The surface covered by the binder comprised a short strand near the target's N-terminus, the end of a helix and the adjoining loops, where charged side chains lay among nonpolar ones. The target was a bacterial sulfurtransferase of the TusA family, and the binder a 126-residue nanobody. All structures, and all verdicts on binding, came from computation rather than measurement.

Target sequence: MSDGTPKHDAEWDAGDMGCGDLVLELRLRLKDMAAGKVLKLRATDPGAPEDIPAWCGLTGHSLTHKQHPNYWIKRK

Starting nanobody: QVQLVESGGGLVQAGDSLRLSCAASGRTFSLAAVAWFRQAPGKEREFVAAILLRTELLYYADSVRGRFTISKDNAKNTVNLRMNSLKSEDTAIYYCAARVSREKLWEFGPEYFDYWGQGTQVTVSS

The predicted pose of the binder on its target:
């Protein structure tokens, strides 16, 4: 089976960082990636399943796969 | 001035693990990223892994993703490369390199790196 794990270019483990800090720090990390590249984010905060998809929708980044606590975000 | 010294190389068998360390000294606060490169005989130096020091964003070459882990130890001022599931293709001199410029931190050509260690030999026998 080809897999449930998407390809990614960069990785970041945010741990249990809360939602406000999480999206601020996520914005900073995405600036250190080329457009179109995929970040594998580990975020264990219980709010992440709602907050990460909403943030991607607001900012225009693409959430290409979600499997809490991991999120694959393609930078716009 | 920044000085980088690698350690931890050696001779191991395929499937083994090995941990490399890069000790940094001098004006290390100016560094934006640290990377490991490697060079096999007759080949050009190639990117292995990098850590962006401010954000701890990690990058890996496709050939090592899932097998190697880069990390930093702020207390010891080291950047480490844990290499698991080693293959004969991983045989090379491994170099630690560091850069100051924060522009295009996703680019890993050797020309972007300002400081280089002397290298440590890793040999993986079958």

Residues are numbered sequentially along each chain, not by an antibody scheme. Replacements always refer to the binder.

In the starting model, the binder's CDR2 made most of the contacts. L52 rested on target D32, T55 formed a backbone hydrogen bond with target R29, and L57 lay against target A10, R29 and D32. L58 paired backbone to backbone with target E11, while Y59 covered target D9 and A10 and hydrogen-bonded to the D32 backbone. From the framework, Y60 leaned on target E11, and R65 formed a salt bridge with it and engaged target H8. W106 of CDR3 covered target D32, M33 and A34. This design served as the first lead.

## Variant 1

With L52V+T55L+Y59F, predicted affinity held about level, and the lead was unchanged. The shorter V52 no longer reached target D32, and F59, lacking a hydroxyl, lost the hydrogen bond to that residue's backbone. Binder L57 also slipped from target A10 and D32. L55 kept the bond to target R29, as a backbone interaction allows. The lost contacts were apparently dispensable or offset in this combination.

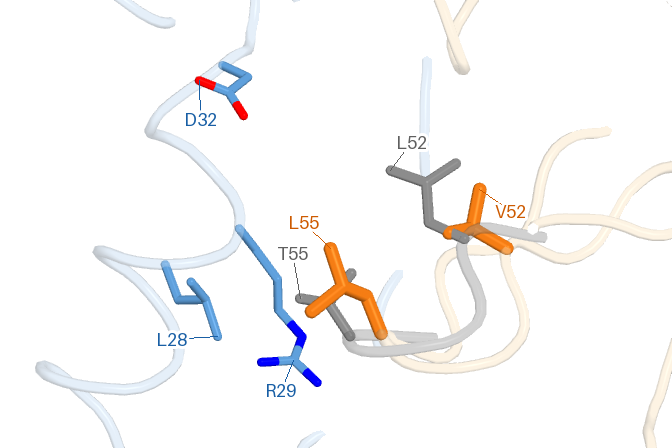
T55L and L52V are shown near target L28, R29 and D32, with old side chains gray, new ones orange and target residues blue. These views use one predicted model apiece and draw its polar contacts as dashes; the description keeps to bonds found in a majority of the models.

## Variant 2

Versus the current lead, L58H was predicted to bind far worse and was not kept. L58 had paired with target E11 through its backbone, which histidine could in principle also do, yet the variant could not be placed reliably on the target. The contacts did not explain the loss.

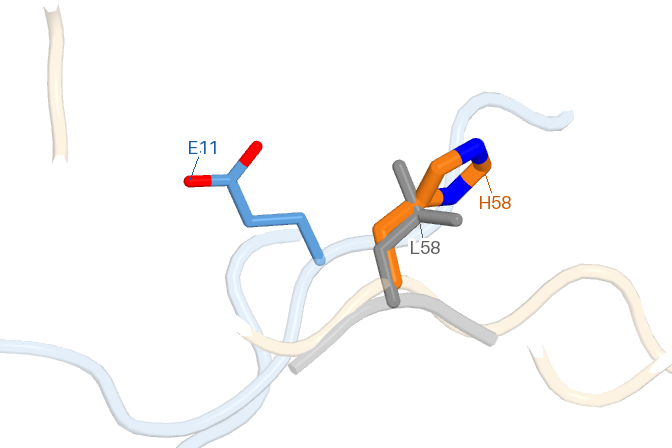
L58H is shown beside target E11.

## Variant 3

Applied to the current lead, L57K+L58R+Y59R strongly disfavored predicted binding and was discarded. No reliable complex emerged. Positive charges might seem suited to target D9, E11 and D32, but they replaced side chains that had packed against the surface, and K57 would have faced target R29. The individual effects could not be separated.

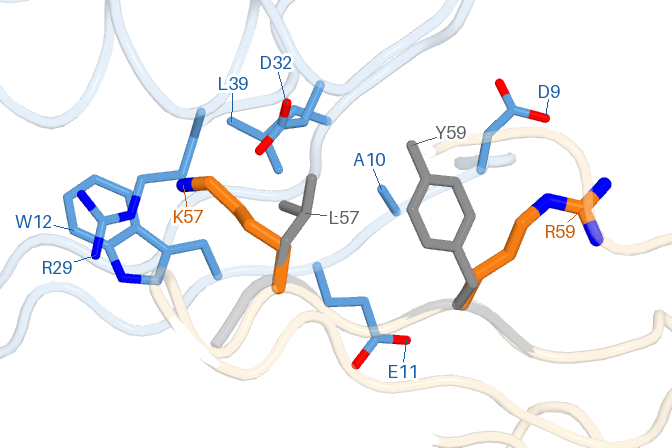
L57K and Y59R are laid onto the earlier design's pose near target D9, A10, E11, R29 and D32.

## Variant 4

As a result of L105Y, predicted affinity decreased, and the lead stood. In CDR3, L105 had only grazed target D32, whereas the tyrosine packed against it. Binder T55 gained a hydrogen bond to D32, but L57 lost touch with target A10. The larger ring may have shifted the fit of CDR2.

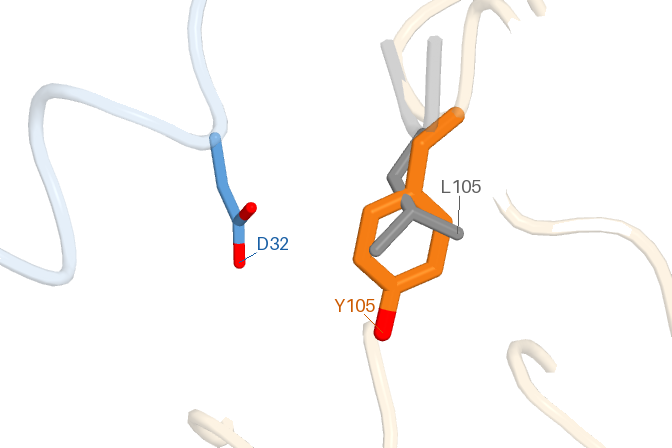
L105Y is shown beside target D32.

## Variant 5

L52G+R54D+L58E was predicted to bind far worse than the current lead and was dropped. G52 had no side chain to rest on target D32, and position 54 remained peripheral. E58 kept the backbone pairing but brought a negative charge close to target E11, a plausible source of repulsion. Binder L57 moved from target A10 and D32 to W12 and M33, and Y59 lost its hydrogen bond.

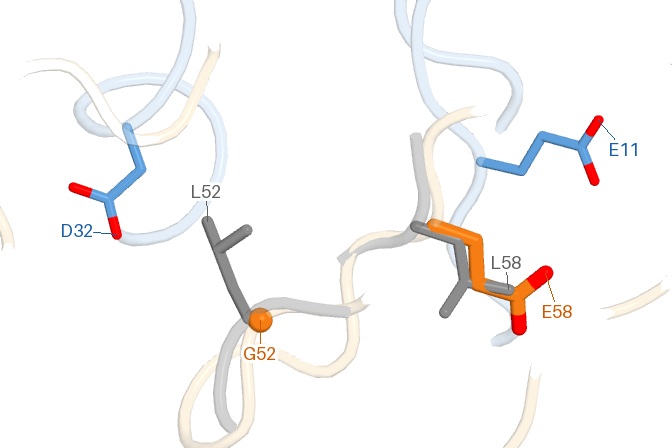
L58E and L52G are shown with target E11 and D32.

## Variant 6

Introduced into the current lead, E56D+L58F+Y59D heavily disfavored modelled binding and was rejected. The binder had no dependable placement. E56 had only skimmed target E11 and W12, but Y59 had covered target D9 and A10. Exchanging that ring for a carboxylate near acidic residues was a likely, though not isolated, cause.

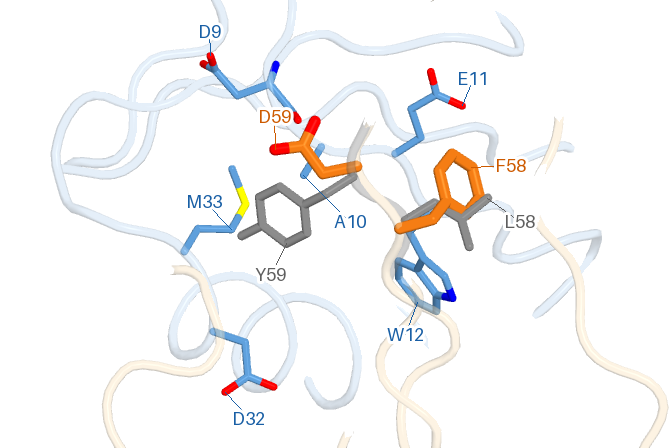
L58F and Y59D are laid onto the earlier design's pose near target D9, A10, E11 and D32.

## Variant 7

Following L57N+L58N+W106I, predicted affinity fell sharply, and the variant was set aside. Its docking was uncertain. Polar asparagine replaced the leucine lying against target A10, R29 and D32, while isoleucine offered less surface than tryptophan to target D32, M33 and A34. Nonpolar packing was probably weakened at both sites.

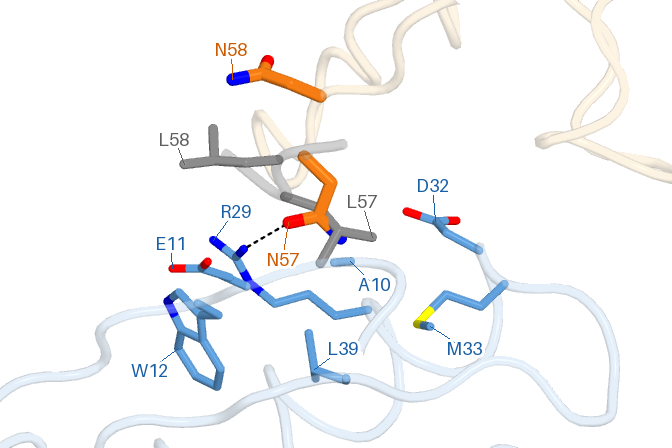
L57N and L58N are shown near target A10, E11, W12, R29 and D32.

## Variant 8

Versus the current lead, Y59W was predicted to bind better, and it became the new lead. The tryptophan kept contact with target D9 and A10 and extended to M33. The tyrosine's hydrogen bond to the target D32 backbone disappeared, as did binder L57's contact with D32. A broader aromatic surface appeared to be worth more here than the hydroxyl.

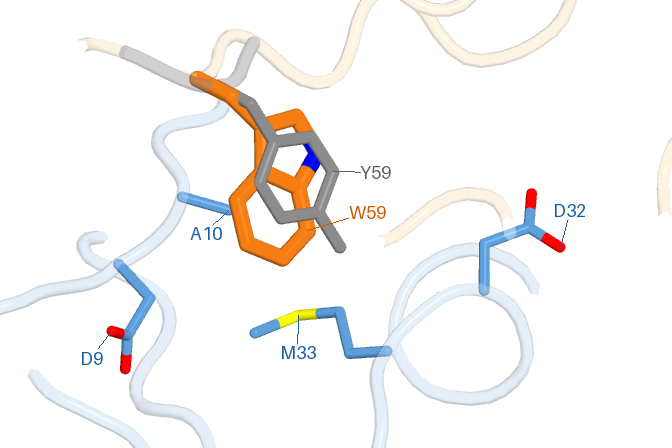
Y59W is shown with target D9, A10, D32 and M33.

## Variant 9

Applied to the current lead, now carrying W59, L57G strongly disfavored predicted binding and was not retained. In this lead, L57 lay against target W12 and R29. Without its side chain no credible complex formed, suggesting that the leucine filled an important space between strand and helix.

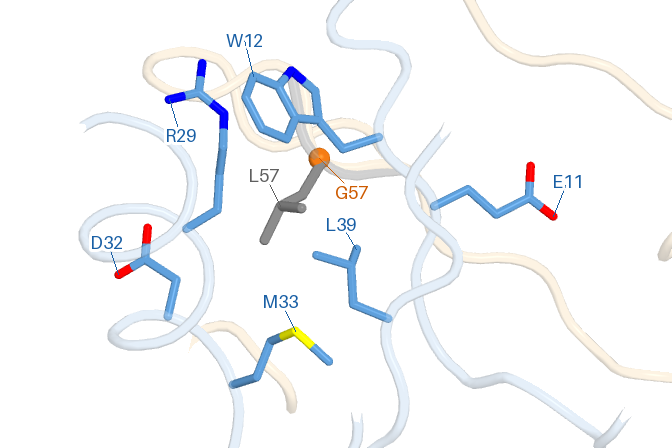
L57G is laid onto the earlier design's pose near target W12, R29, D32 and M33.

## Variant 10

As a result of L57K, predicted affinity dropped steeply, leaving the lead in place. The binding mode was again unresolved. Lysine restored bulk where leucine had met target W12 and R29, but it was unbranched and charged, probably a poor match for a partly buried site beside an arginine.

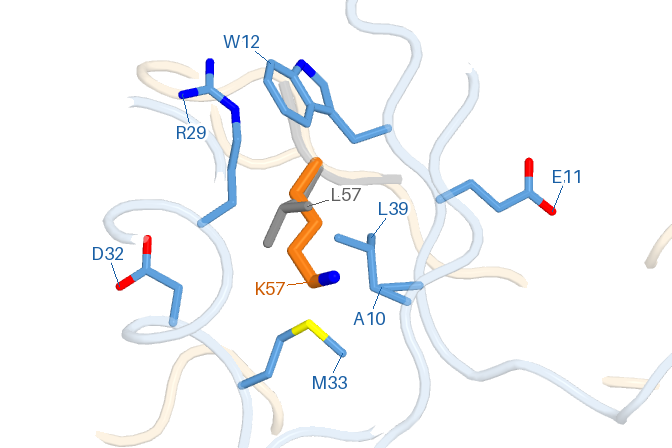
L57K is laid onto the earlier design's pose near target A10, W12, R29 and D32.

## Variant 11

Compared with the current lead, L52Y+R54L+L105T was expected to bind worse and was not adopted. Y52 failed to maintain the leucine's contact with target D32, and L54, like the arginine before it, only brushed target R29. T105 gained a hydrogen bond to the target D32 backbone, which evidently did not compensate for the other changes.

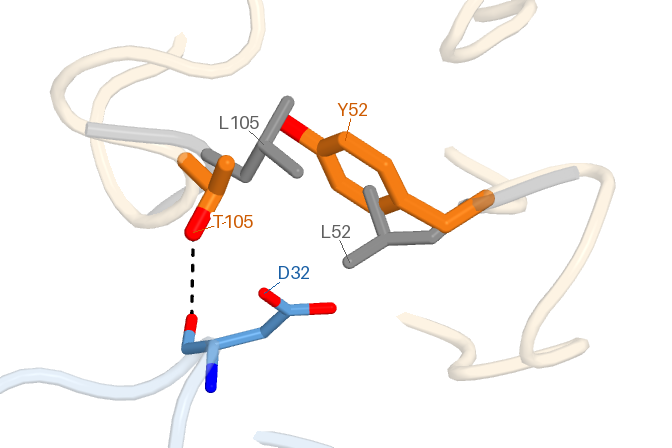
L105T and L52Y are shown around target D32.

## Variant 12

In the current lead, V34M+T55S+W59Y disfavored predicted binding and was discarded. Position 34 in CDR1 made no lasting target contact with either side chain. S55 held on to target R29 and added a hydrogen bond to target D32. Y59 recovered its bond to the D32 backbone but gave up target M33, and binder L57 returned to D32. The outcome agreed with the preference for tryptophan in variant 8, although other replacements accompanied the reversion.

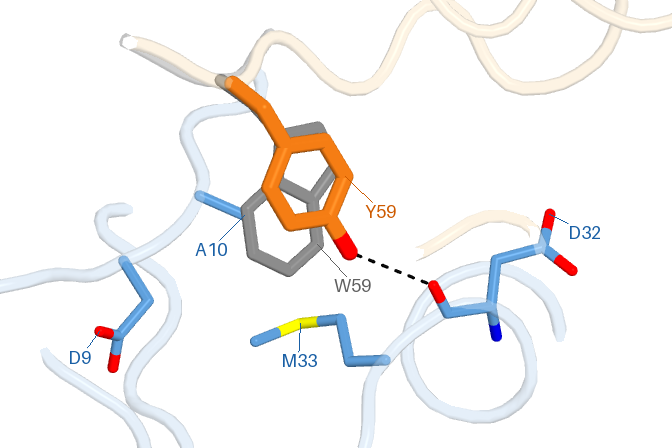
W59Y is shown with target D9, A10, D32 and M33.

## Variant 13

With L52F+T55D+L57P, computed affinity decreased greatly, and the lead stood. No trustworthy arrangement was found. Proline removed the leucine's packing on target W12 and R29 and constrained the backbone, while F52 added bulk and D55 negative charge near target D32. Losing L57 may have been enough by itself.

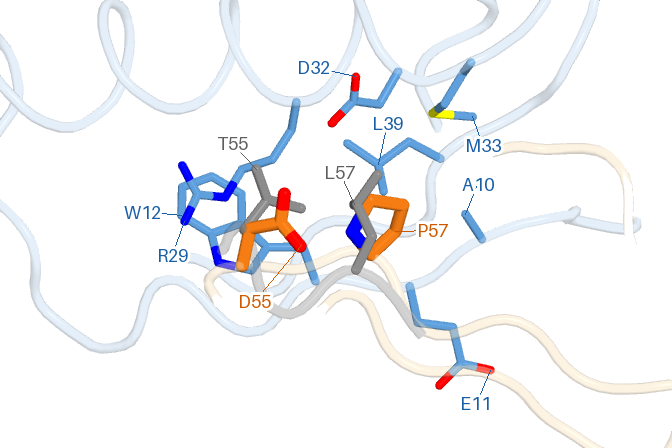
L57P and T55D are laid onto the earlier design's pose near target W12, R29 and D32.

## Variant 14

Versus the current lead, L52I+E56T+L58H was predicted to bind better, and all three replacements were carried forward. I52 preserved packing on target D32. T56 stayed at the margin of target E11 and W12, but no longer carried a negative charge near E11. H58 kept the backbone pairing with E11, added a hydrogen bond to its backbone and packed against it. Binder W59 lost contact with target D9 and M33.

L58H alone had fared badly in variant 2, so its effect apparently depended on its neighbors, here I52, T56 and W59. No single replacement could be credited.

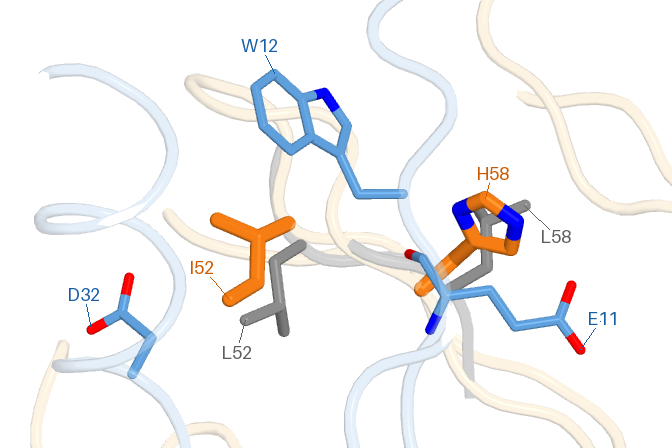
L58H and L52I are shown with target E11, W12 and D32.

## Variant 15

Applied to the current lead, L57F strongly disfavored modelled binding and was rejected. The leucine had again been lying against target A10, R29 and D32, and with phenylalanine the complex became uncertain. Hydrophobicity was therefore insufficient, and the site probably required leucine's size and shape as well.

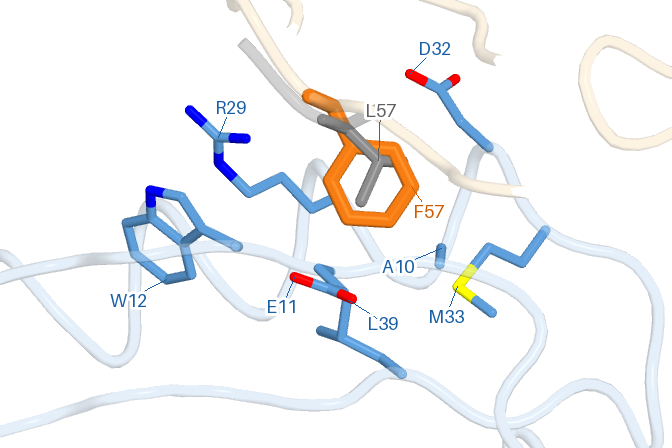
L57F is shown near target A10, W12, R29 and D32.

## Variant 16

As a result of F29S+Y112L+F113Y, predicted affinity increased, and this variant became the lead. Binder position 29 lay in CDR1, and 112 and 113 in CDR3. None touched the target consistently before or after, so the contacts did not account for the gain. An indirect effect on loop conformation was possible.

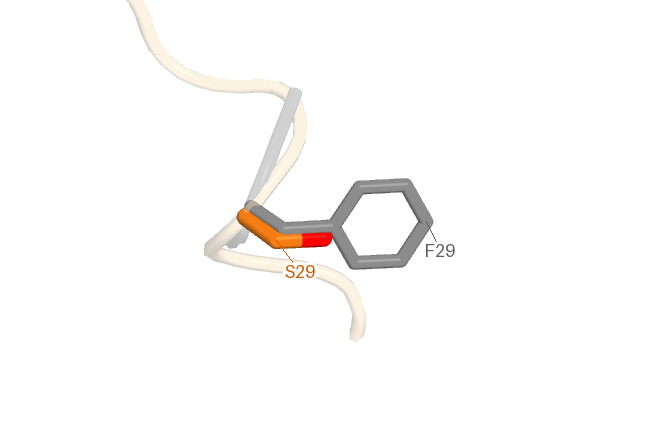
F29S is shown with no target residue close enough to be drawn.

## Variant 17

Versus the current lead, I52L+T55R+L57R was predicted to bind far worse and was not kept. It yielded no convincing complex. I52L merely restored the starting residue, whereas the arginines put long, positively charged side chains at positions that had packed on target R29. Repulsion and the loss of L57 were both plausible causes.

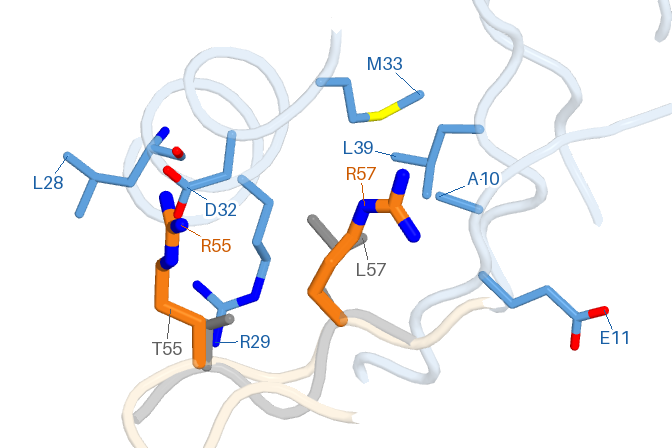
L57R and T55R are laid onto the earlier design's pose near target A10, R29 and D32.

## Final design and preferences of the target

Variant 16 was the best design overall and was predicted to bind far better than the start, with a confidently modelled interface. It carried F29S+L52I+E56T+L58H+W59Y's reverse, Y59W, together with Y112L+F113Y.

Final nanobody: QVQLVESGGGLVQAGDSLRLSCAASGRTSSLAAVAWFRQAPGKEREFVAAIILRTTLHWYADSVRGRFTISKDNAKNTVNLRMNSLKSEDTAIYYCAARVSREKLWEFGPELYDYWGQGTQVTVSS

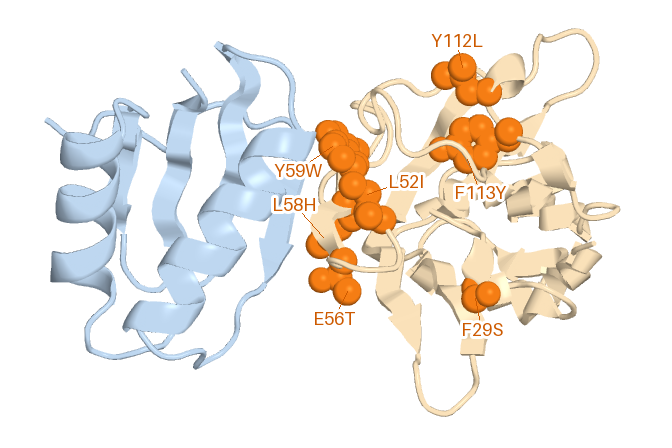
The final complex is shown with the target pale blue, the binder pale orange and the side chains that differ from the start as orange spheres.

The predictions favored a closely fitted CDR2 spanning the target's strand and helix end. Leucine at binder position 57, against target A10, R29 and D32, was the clearest requirement, since glycine, lysine and phenylalanine were each enough to undo the modelled complex. Position 59 favored tryptophan over tyrosine, packed on target A10. Leucine or isoleucine at 52 maintained contact with target D32, and the backbone bond from 55 to target R29 survived with threonine, serine or leucine. Position 58 paired with target E11, with histidine favored only in the setting of I52, T56 and W59.

Binder Y60 and R65 on target E11, R65 on target H8, and W106 across target D32, M33 and A34 persisted in the final model, though none was tested alone. The predictions argued against charged side chains at 55 and 57–59, mostly on the evidence of combined replacements, and against tyrosine at 105. Extra hydrogen bonds to target D32 appeared only in variants predicted to bind worse, so they were no evident substitute for well-fitted packing.